# Side-chain recognition between a minibinder and an HNH endonuclease

The target was an HNH endonuclease from Lacticaseibacillus.

Target sequence: MNNRDRNHSFYLSRKWKYKREVIMKRYNYEDQEQRRYGRVVTATMIHHIYPLDTYPMLALESWNLLPLSQASHNRMHDRLSDEIVGPGIYWQQKRKKDFEKFFATKKIIPPTSKI

Starting minibinder: MLNIKDAEEAIRLLRRRAKKATRDEIRLINRAIHLLNELIRREKSGDRSKSYRNQIKNILITASEIVKELIKESKGDKGDYEEVYKLIERLEKQ

A model of the two together, with the target as the first chain:
């Protein structure tokens, strides 16, 4: 199965469309990565800090959702490997306590070990 | 192919409405105008890739959300905002 096909269906869902609207409004439609550097840039999308492919159970968790411009989103992943890099790792570290709490509270083993 | 005249008209109406807008409304108006200008720039580039089409959809969805918020928040005349919303819906269906 193609991860892009699964992700495409999710992004069309009514739950996602509503959640996107809520999160975008909460952050005033501003790119949160650029805000770290004092810049006001309009967000056009929401990045999953812990990626949807690996962590579908986090798909709608507000702490995992980050408004970004396309340019900021492009910097969250290495173009060749699609691995989280640089600023993407910063946001994962910033949300690590929420991540740990989610899996501890739900008593679920996170699917993070891709060796 | 998107009708960029619809986007240009939406920008004109937003600029017209901005003259009577509150500071909070002006911030949202400027974001919507920026998105519509970005849409026009991207459409004129001629890129037809799936990636660029998805970016256009994200721009339109976001612009639609902003104008919906303007309609909801406005305590003044909503006519220009409602027309802009209709223009964005027309663009979304293209």
């Amino acid at each position: 199965m193609n991860n892009r096909d699964r992700n495409h269906s999710f992004y069309l869902s009514r739950k996602w469309k509503y959640k996107r609207e809520v999160i975008m409004k909460r952050y005033n439609y501003e790119d949160q990565e650029q805000r770290r550097y004092g810049r006001v840039v309009t967000a056009t999308m929401i990045h999953h800090i812990y990626p949807l492919d690996t962590y579908p159970m986090l798909a709608l968790e507000s702490w995992n959702l980050l408004p970004l411009s396309q340019a900021s989103h492009n910097r969250m992943h290495d173009r060749l490997s699609d691995e989280i890099v640089g600023p993407g790792i910063y946001w994962q570290q910033k949300r690590k306590k929420d991540f740990e709490k989610f899996f501890a509270t739900k008593k679920i083993i996170p699917p993070t070990s891709k060796i | 192919m998107l009708n960029i005249k619809d986007a240009e008209e939406a920008i004109r109406l937003l600029r017209r409405r901005a003259k009577k807008a509150t500071r909070d409304e002006i911030r949202l108006i400027n974001r919507a105008i920026h998105l519509l200008n970005e849409l026009i720039r991207r459409e004129k580039s001629g890129d037809r890739s799936k990636s660029y089409r998805n970016q256009i959809k994200n721009i339109l969805i976001t612009a639609s959300e902003i104008v919906k918020e303007l309609i909801k928040e406005s305590k003044g005349d909503k006519g220009d905002y409602e027309e802009v919303y209709k223009l964005i819906e027309r663009l979304e269906k293209q």

All structures and changes in binding described here were computed from models of the interface, and none was measured.

## Contacts from the binder's second and third helices

The first trial changed the binder's R to K at position 31, Q to E at position 55 and E to Q at position 69. On the target, R31 had paired with E30 and hydrogen-bonded to the N28 backbone, Q55 had touched Q70, and E69 had formed a salt bridge with K25. The predicted verdict was greatly improved binding, and all three edits were carried forward. K31 and E55 kept the old contacts, while Q69 lay against K25 without the salt bridge. These contacts did not explain the gain.

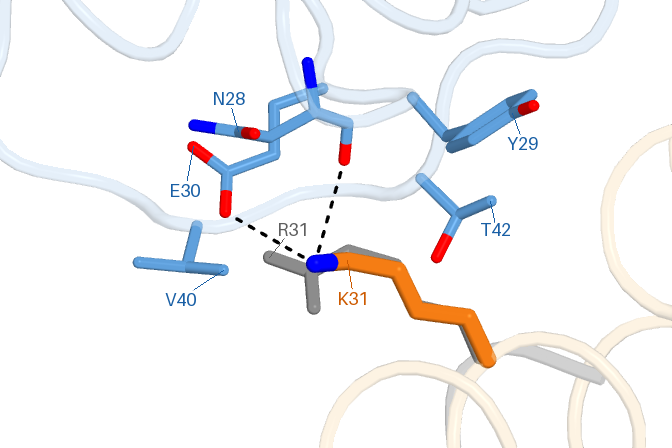
R to K at position 31, with the old side chain gray, the new one orange and target residues, including N28 and E30, blue. These views use one predicted model apiece and draw its polar contacts as dashes; the text follows the consensus of the predictions, so the two can differ.

The second trial changed L to I at position 28, L to E at position 35 and E to R at position 65. The leucines had rested on the target's Y29 and T42, and E65 had paired with its R20. The edits seemed to diminish predicted affinity sharply, and no reliable binding arrangement emerged. Repulsion between the two arginines may have contributed.

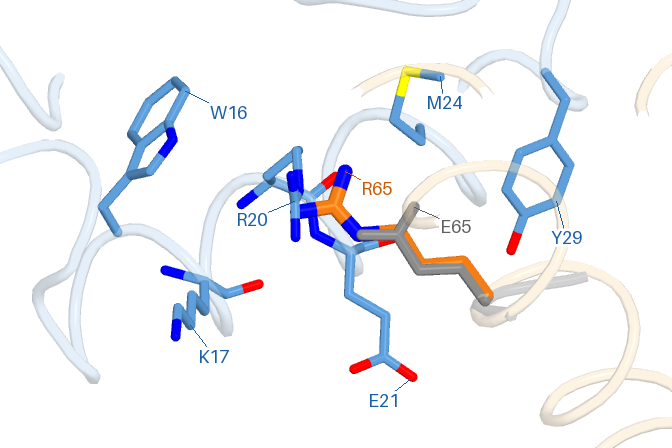
E to R at position 65, overlaid on the earlier pose near target R20 and E21.

Next came E to L at position 55, E to P at position 65 and I to V at position 66, whose target partners had been Q70, the R20 and E21 pair, and Y29, respectively. With these introduced, predicted affinity fell far below that of the best design so far. The binder's placement became uncertain, perhaps because proline, lacking a backbone amide hydrogen, disturbed the third helix.

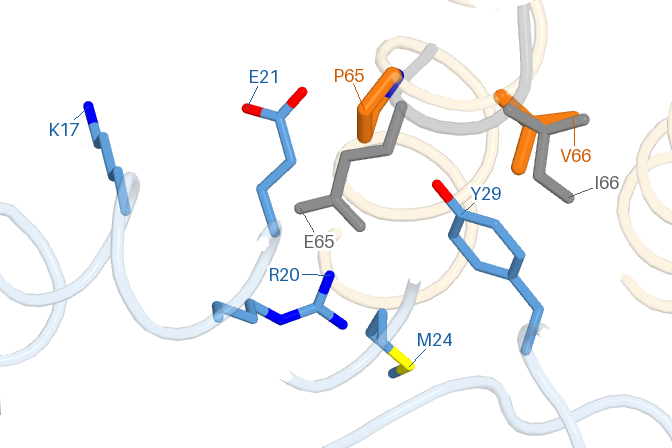
E to P at position 65 and I to V at position 66, near target R20, E21 and Y29.

## The surface around target R20 and T44

The fourth trial changed I to A at position 61, T to A at position 62 and K to P at position 68. On the target, I61 had leaned on R20, T62 had hydrogen-bonded to the T44 backbone, and K68 had paired with E21. The computed verdict was much weaker binding, with no dependable docking. Shortened side chains or a proline-distorted helix could each have been responsible.

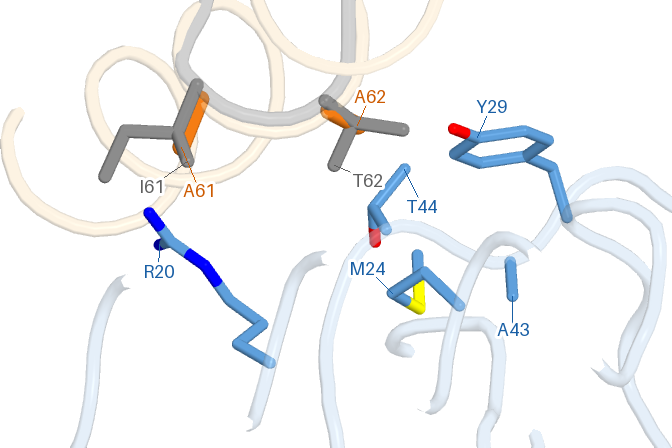
T to A at position 62 and I to A at position 61, overlaid on the earlier pose near target R20 and T44.

The fifth trial combined L to I at position 28, I to V at position 61 and T to Y at position 62, altering contacts with the target's Y29, R20 and T44. This appeared to reduce modelled affinity severely and left the complex poorly defined. Tyrosine may have been too large where threonine had approached the target's backbone.

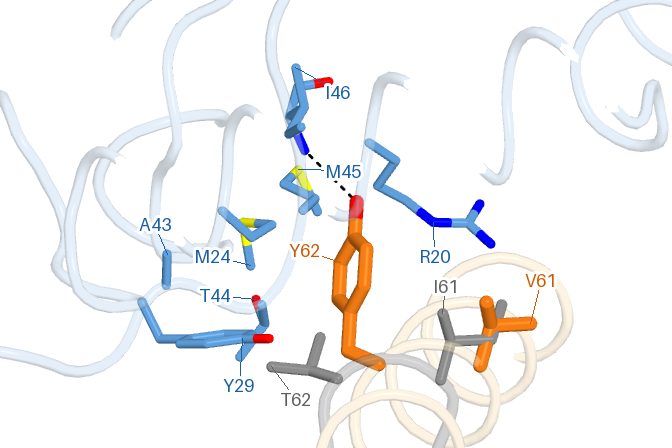
T to Y at position 62 and I to V at position 61, near target R20, M24 and T44.

The sixth trial changed E to D at position 55, I to V at position 61 and I to T at position 66, residues that had met the target's Q70, R20 and Y29. With these edits, expected affinity dropped steeply, and no trustworthy contacts could be assigned. All three side chains became smaller, which plausibly loosened the fit.

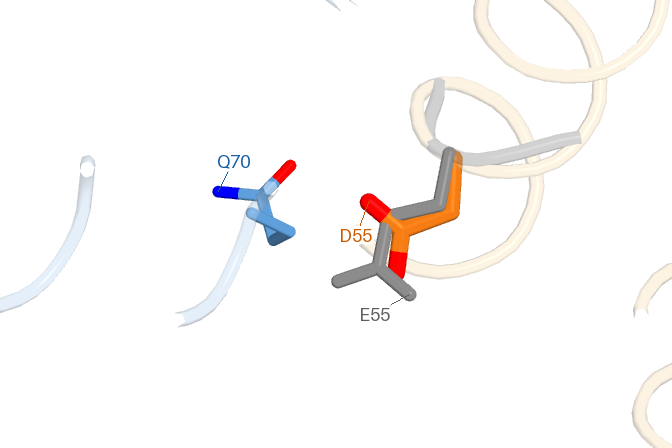
E to D at position 55, overlaid on the earlier pose beside target Q70.

The seventh trial changed K to R at position 31, E to Q at position 55 and I to W at position 61. K31 had engaged the target's N28 and E30, E55 its Q70, and I61 its R20. The prediction was greatly reduced binding, without a settled orientation. Since two edits merely restored starting residues, the bulky tryptophan was the likeliest reason the binder lost its place.

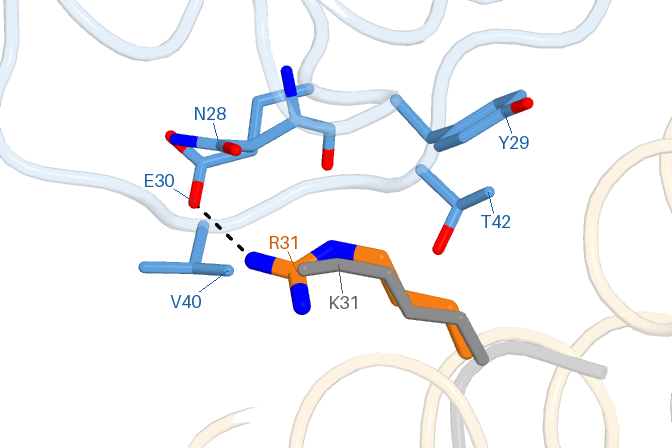
K to R at position 31, near target N28, Y29 and E30.

## Polar contacts with the target's helices and strand

The eighth trial changed N to A at position 58 and K to V at position 68. N58 had touched the target's T44, and K68 had formed a salt bridge with its E21. The pair seemed to weaken predicted affinity greatly. A58 still reached T44, but V68 had no lasting partner, suggesting that the missing charge pair mattered.

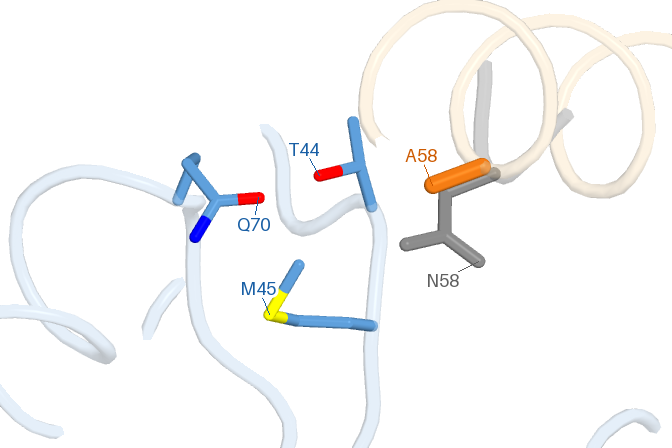
N to A at position 58, near target T44, M45 and Q70.

The ninth trial changed only E to K at position 65, where glutamate had paired with the target's R20 and touched its E21. With lysine introduced, computed affinity fell sharply. K65 kept only the E21 contact, and the binder's I61, K68 and E73 lost interactions with the target's R20, E21 and K25, respectively. A positive charge facing R20 probably unsettled this stretch of helix.

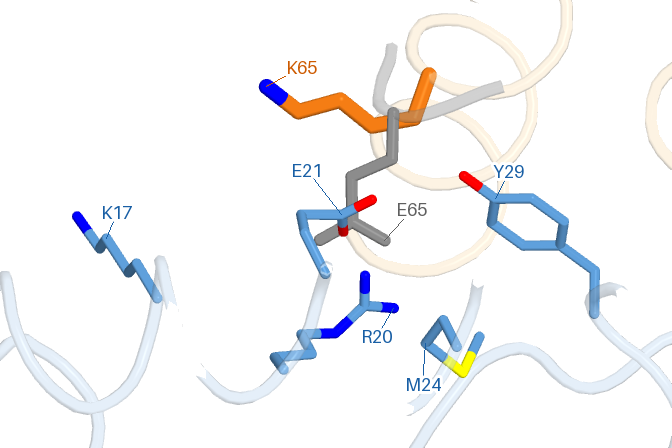
E to K at position 65, near target K17, R20 and E21.

The tenth trial changed E to Q at position 55 and N to Y at position 58, which had rested on the target's Q70 and T44. The modelled verdict was much poorer binding. Both contacts survived and Y58 also reached the target's M45, but the binder's I61 parted from target R20, possibly displaced to accommodate the ring.

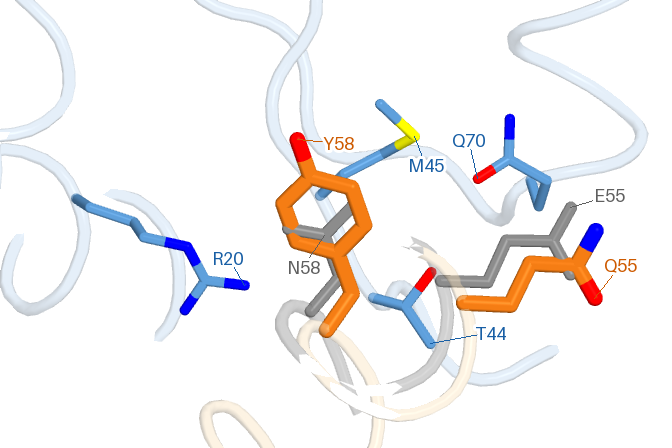
N to Y at position 58 and E to Q at position 55, near target T44, M45 and Q70.

The eleventh trial changed K to I at position 31, L to M at position 35 and E to W at position 55. K31 had held the target's N28 and E30, L35 its T42, and E55 its Q70. The combination appeared to cut predicted affinity drastically, and the binder could not be placed with confidence. Isoleucine could supply neither of lysine's polar interactions, one possible cause among the three edits.

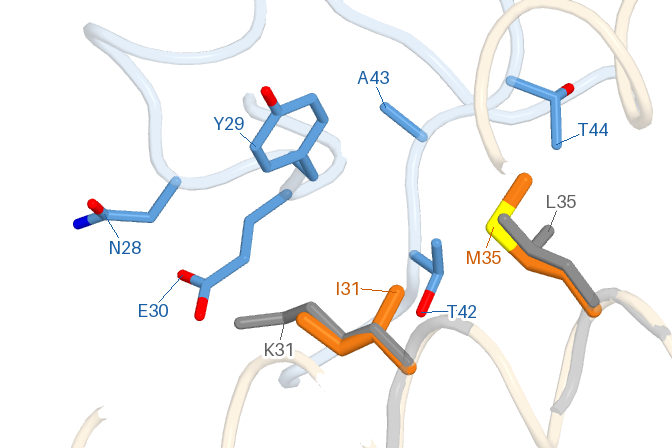
K to I at position 31 and L to M at position 35, overlaid on the earlier pose near target E30 and T42.

The twelfth trial isolated N to Y at position 58, the residue lying against the target's T44. With this edit alone, predicted affinity fell steeply. Y58 again added the target's M45, and I61 again left its R20. The binder's K31 also traded its hydrogen bond to target N28 for contact with target Y29. The ring apparently gained local contact by shifting the wider interface.

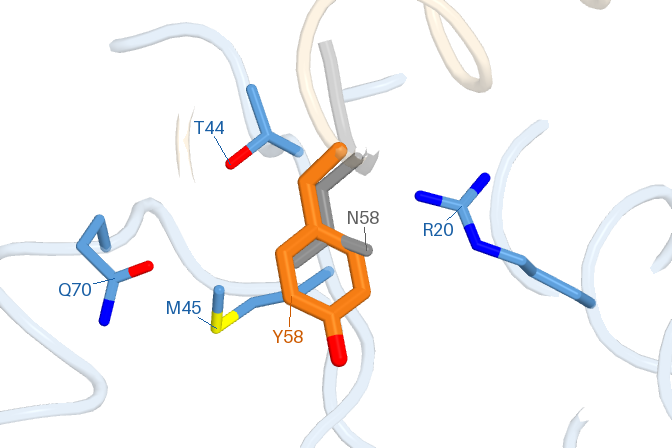
N to Y at position 58, near target R20, T44 and M45.

The thirteenth trial changed E to N at position 55, opposite the target's Q70. The computed verdict was essentially unchanged binding, and the best design so far kept E55. Asparagine made the same contact, suggesting that a negative charge was unnecessary there.

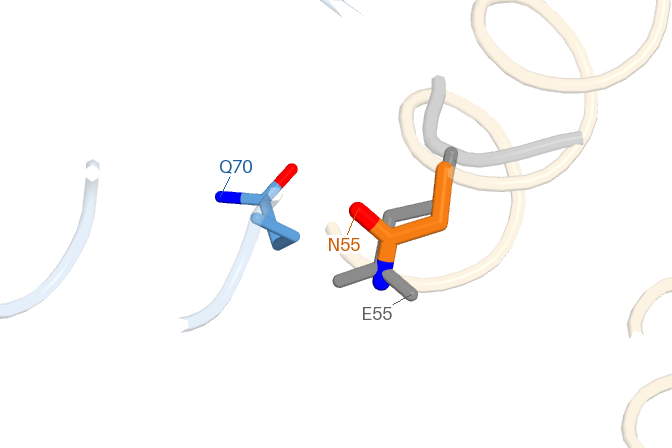
E to N at position 55, beside target Q70.

## The binder's fourth helix

The fourteenth trial changed E to K at position 83 and K to R at position 93, neither of which had consistently touched the target. The edits seemed to enhance predicted affinity, and both were carried forward. The new residues had no stable target partners either, so the contacts left this gain unexplained.

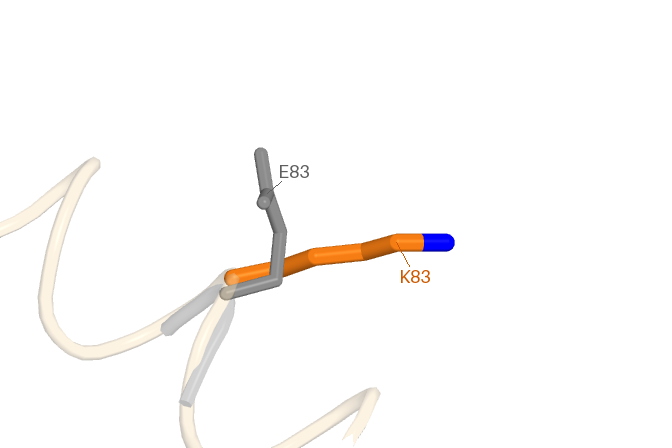
E to K at position 83, with no target residue close enough to be drawn.

## Target M24 and the neighbouring loops

The fifteenth trial changed E to L at position 65, replacing the glutamate that had paired with the target's R20 and touched its E21. With leucine introduced, predicted affinity rose, and the edit joined the best design so far. L65 nestled against the target's E21 and M24. The binder's Q69 now touched and hydrogen-bonded to target Y29, although its T62 lost a hydrogen bond to target R20. Nonpolar contact with methionine probably outweighed the salt bridge, without the repulsion expected from lysine.

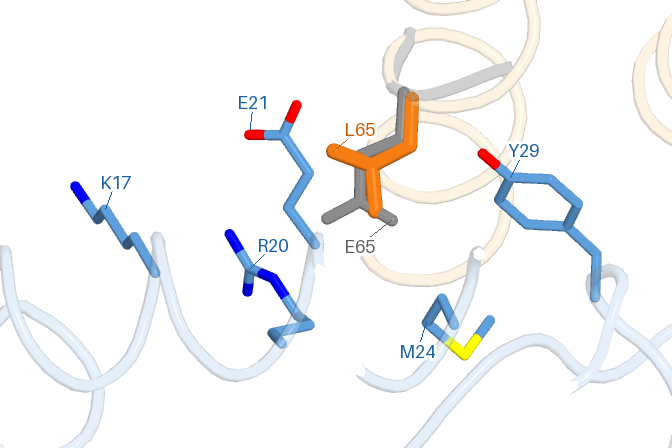
E to L at position 65, near target R20, E21, M24 and Y29.

The sixteenth trial changed K to F at position 31, L to N at position 35 and I to Y at position 66. K31 had engaged the target's N28 and E30, L35 its T42, and I66 its Y29. The predicted verdict was far weaker binding, with no well-defined complex. Losing lysine's polar interactions and crowding the loop with two rings were both plausible causes.

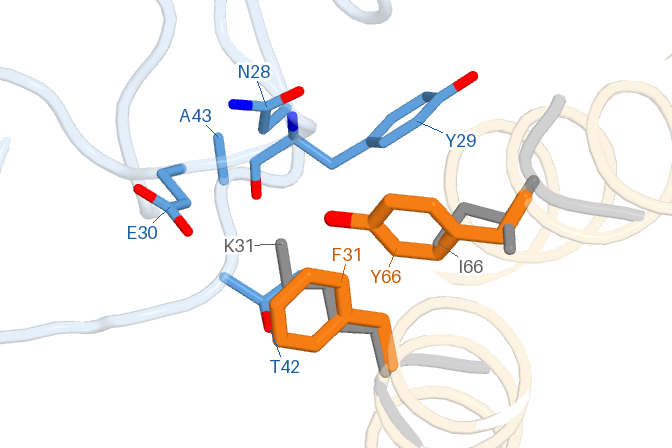
K to F at position 31 and I to Y at position 66, overlaid on the earlier pose near target N28, Y29 and E30.

The seventeenth trial changed L to I at position 35, which had rested on the target's T42. The edit seemed to leave modelled affinity intact and was not adopted. I35 touched the target's T44 as well as T42, so the two similarly sized nonpolar residues apparently served about equally well.

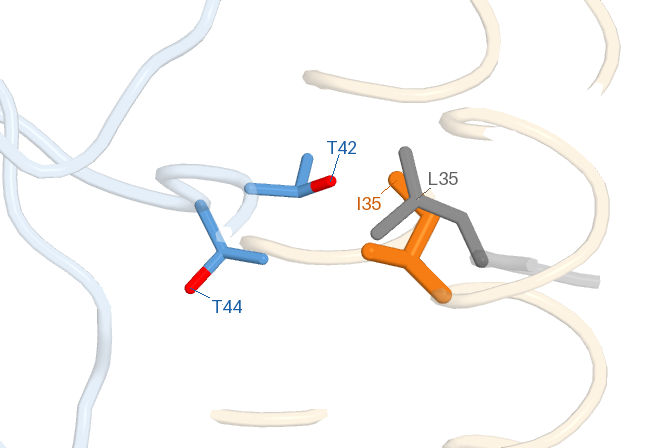
L to I at position 35, near target T42 and T44.

The eighteenth trial changed L to Q at position 65 and E to D at position 73. L65 had covered the target's E21 and M24, and E73 had paired with its K25. With both introduced, expected affinity fell sharply. Q65 kept E21 and hydrogen-bonded to target R20 but left M24, while D73 lost K25. The binder's Q69 also lost target Y29, and its K68 no longer nestled against E21. Greater polarity at 65 and shorter reach at 73 may both have contributed.

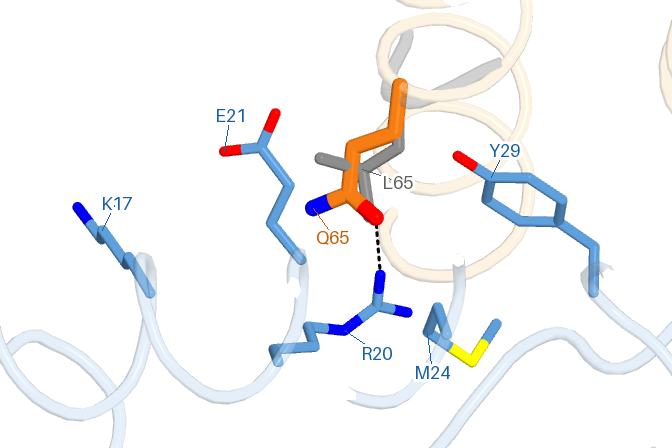
L to Q at position 65, near target R20, E21 and M24.

The nineteenth trial changed L to A at position 28, K to R at position 31 and E to D at position 55. L28 had touched the target's Y29, K31 its N28 and E30, and E55 its Q70. The computed verdict was greatly reduced binding. D55 kept its contact, R31 retained only the E30 salt bridge, and A28 had no steady partner. The binder's Q69 and T62 also lost target Y29 and M24, respectively. Uncovering Y29 was a likely cause, though it was not tested alone.

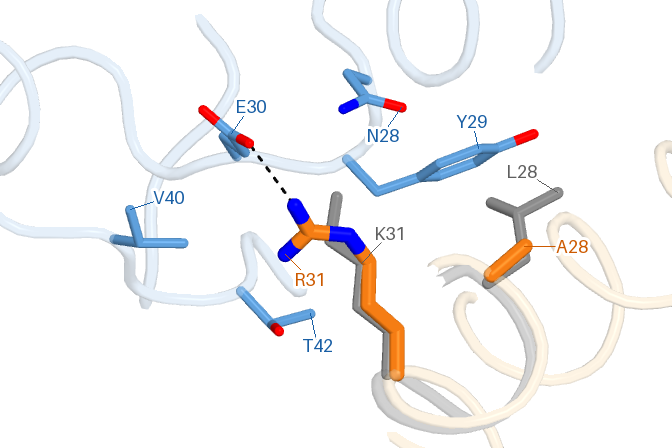
K to R at position 31 and L to A at position 28, near target N28, Y29 and E30.

## The interface as a whole

The best design overall came from the fifteenth trial. It carried K31, E55, L65, Q69, K83 and R93, had a confidently modelled interface, and was predicted to bind far better than the starting design.

Final sequence: MLNIKDAEEAIRLLRRRAKKATRDEIRLINKAIHLLNELIRREKSGDRSKSYRNEIKNILITASLIVKQLIKESKGDKGDYEKVYKLIERLERQ

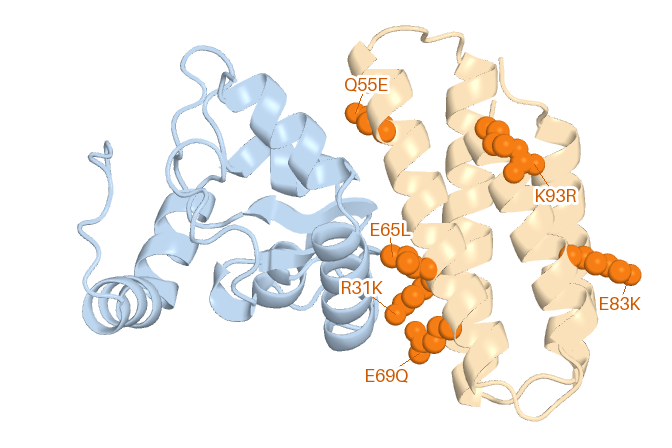
The final complex, with the target pale blue, the binder pale orange and side chains that differ from the start as orange spheres.

The predictions favored aliphatic binder side chains of moderate size: L28 and I66 against the target's Y29, I61 against its R20, leucine or isoleucine at 35 against its T42, and L65 against its M24. Leucine at 65 was the only edit predicted to help when made alone.

Around these, they favored polar residues able to reach their partners: K31 for the target's E30 and N28 backbone, T62 for its T44 backbone, Q69 for its Y29, and K68 and E73 for its E21 and K25. Position 58 suited compact asparagine, while position 55 accepted glutamate or asparagine.

The predictions argued most directly against a positive charge at 65 and a large ring at 58. On the less certain evidence of combined edits, they also disfavored proline in the third helix, bulky aromatics at 61, 62 or 66, nonpolar residues at 31, and shorter side chains facing the target's Y29 and K25.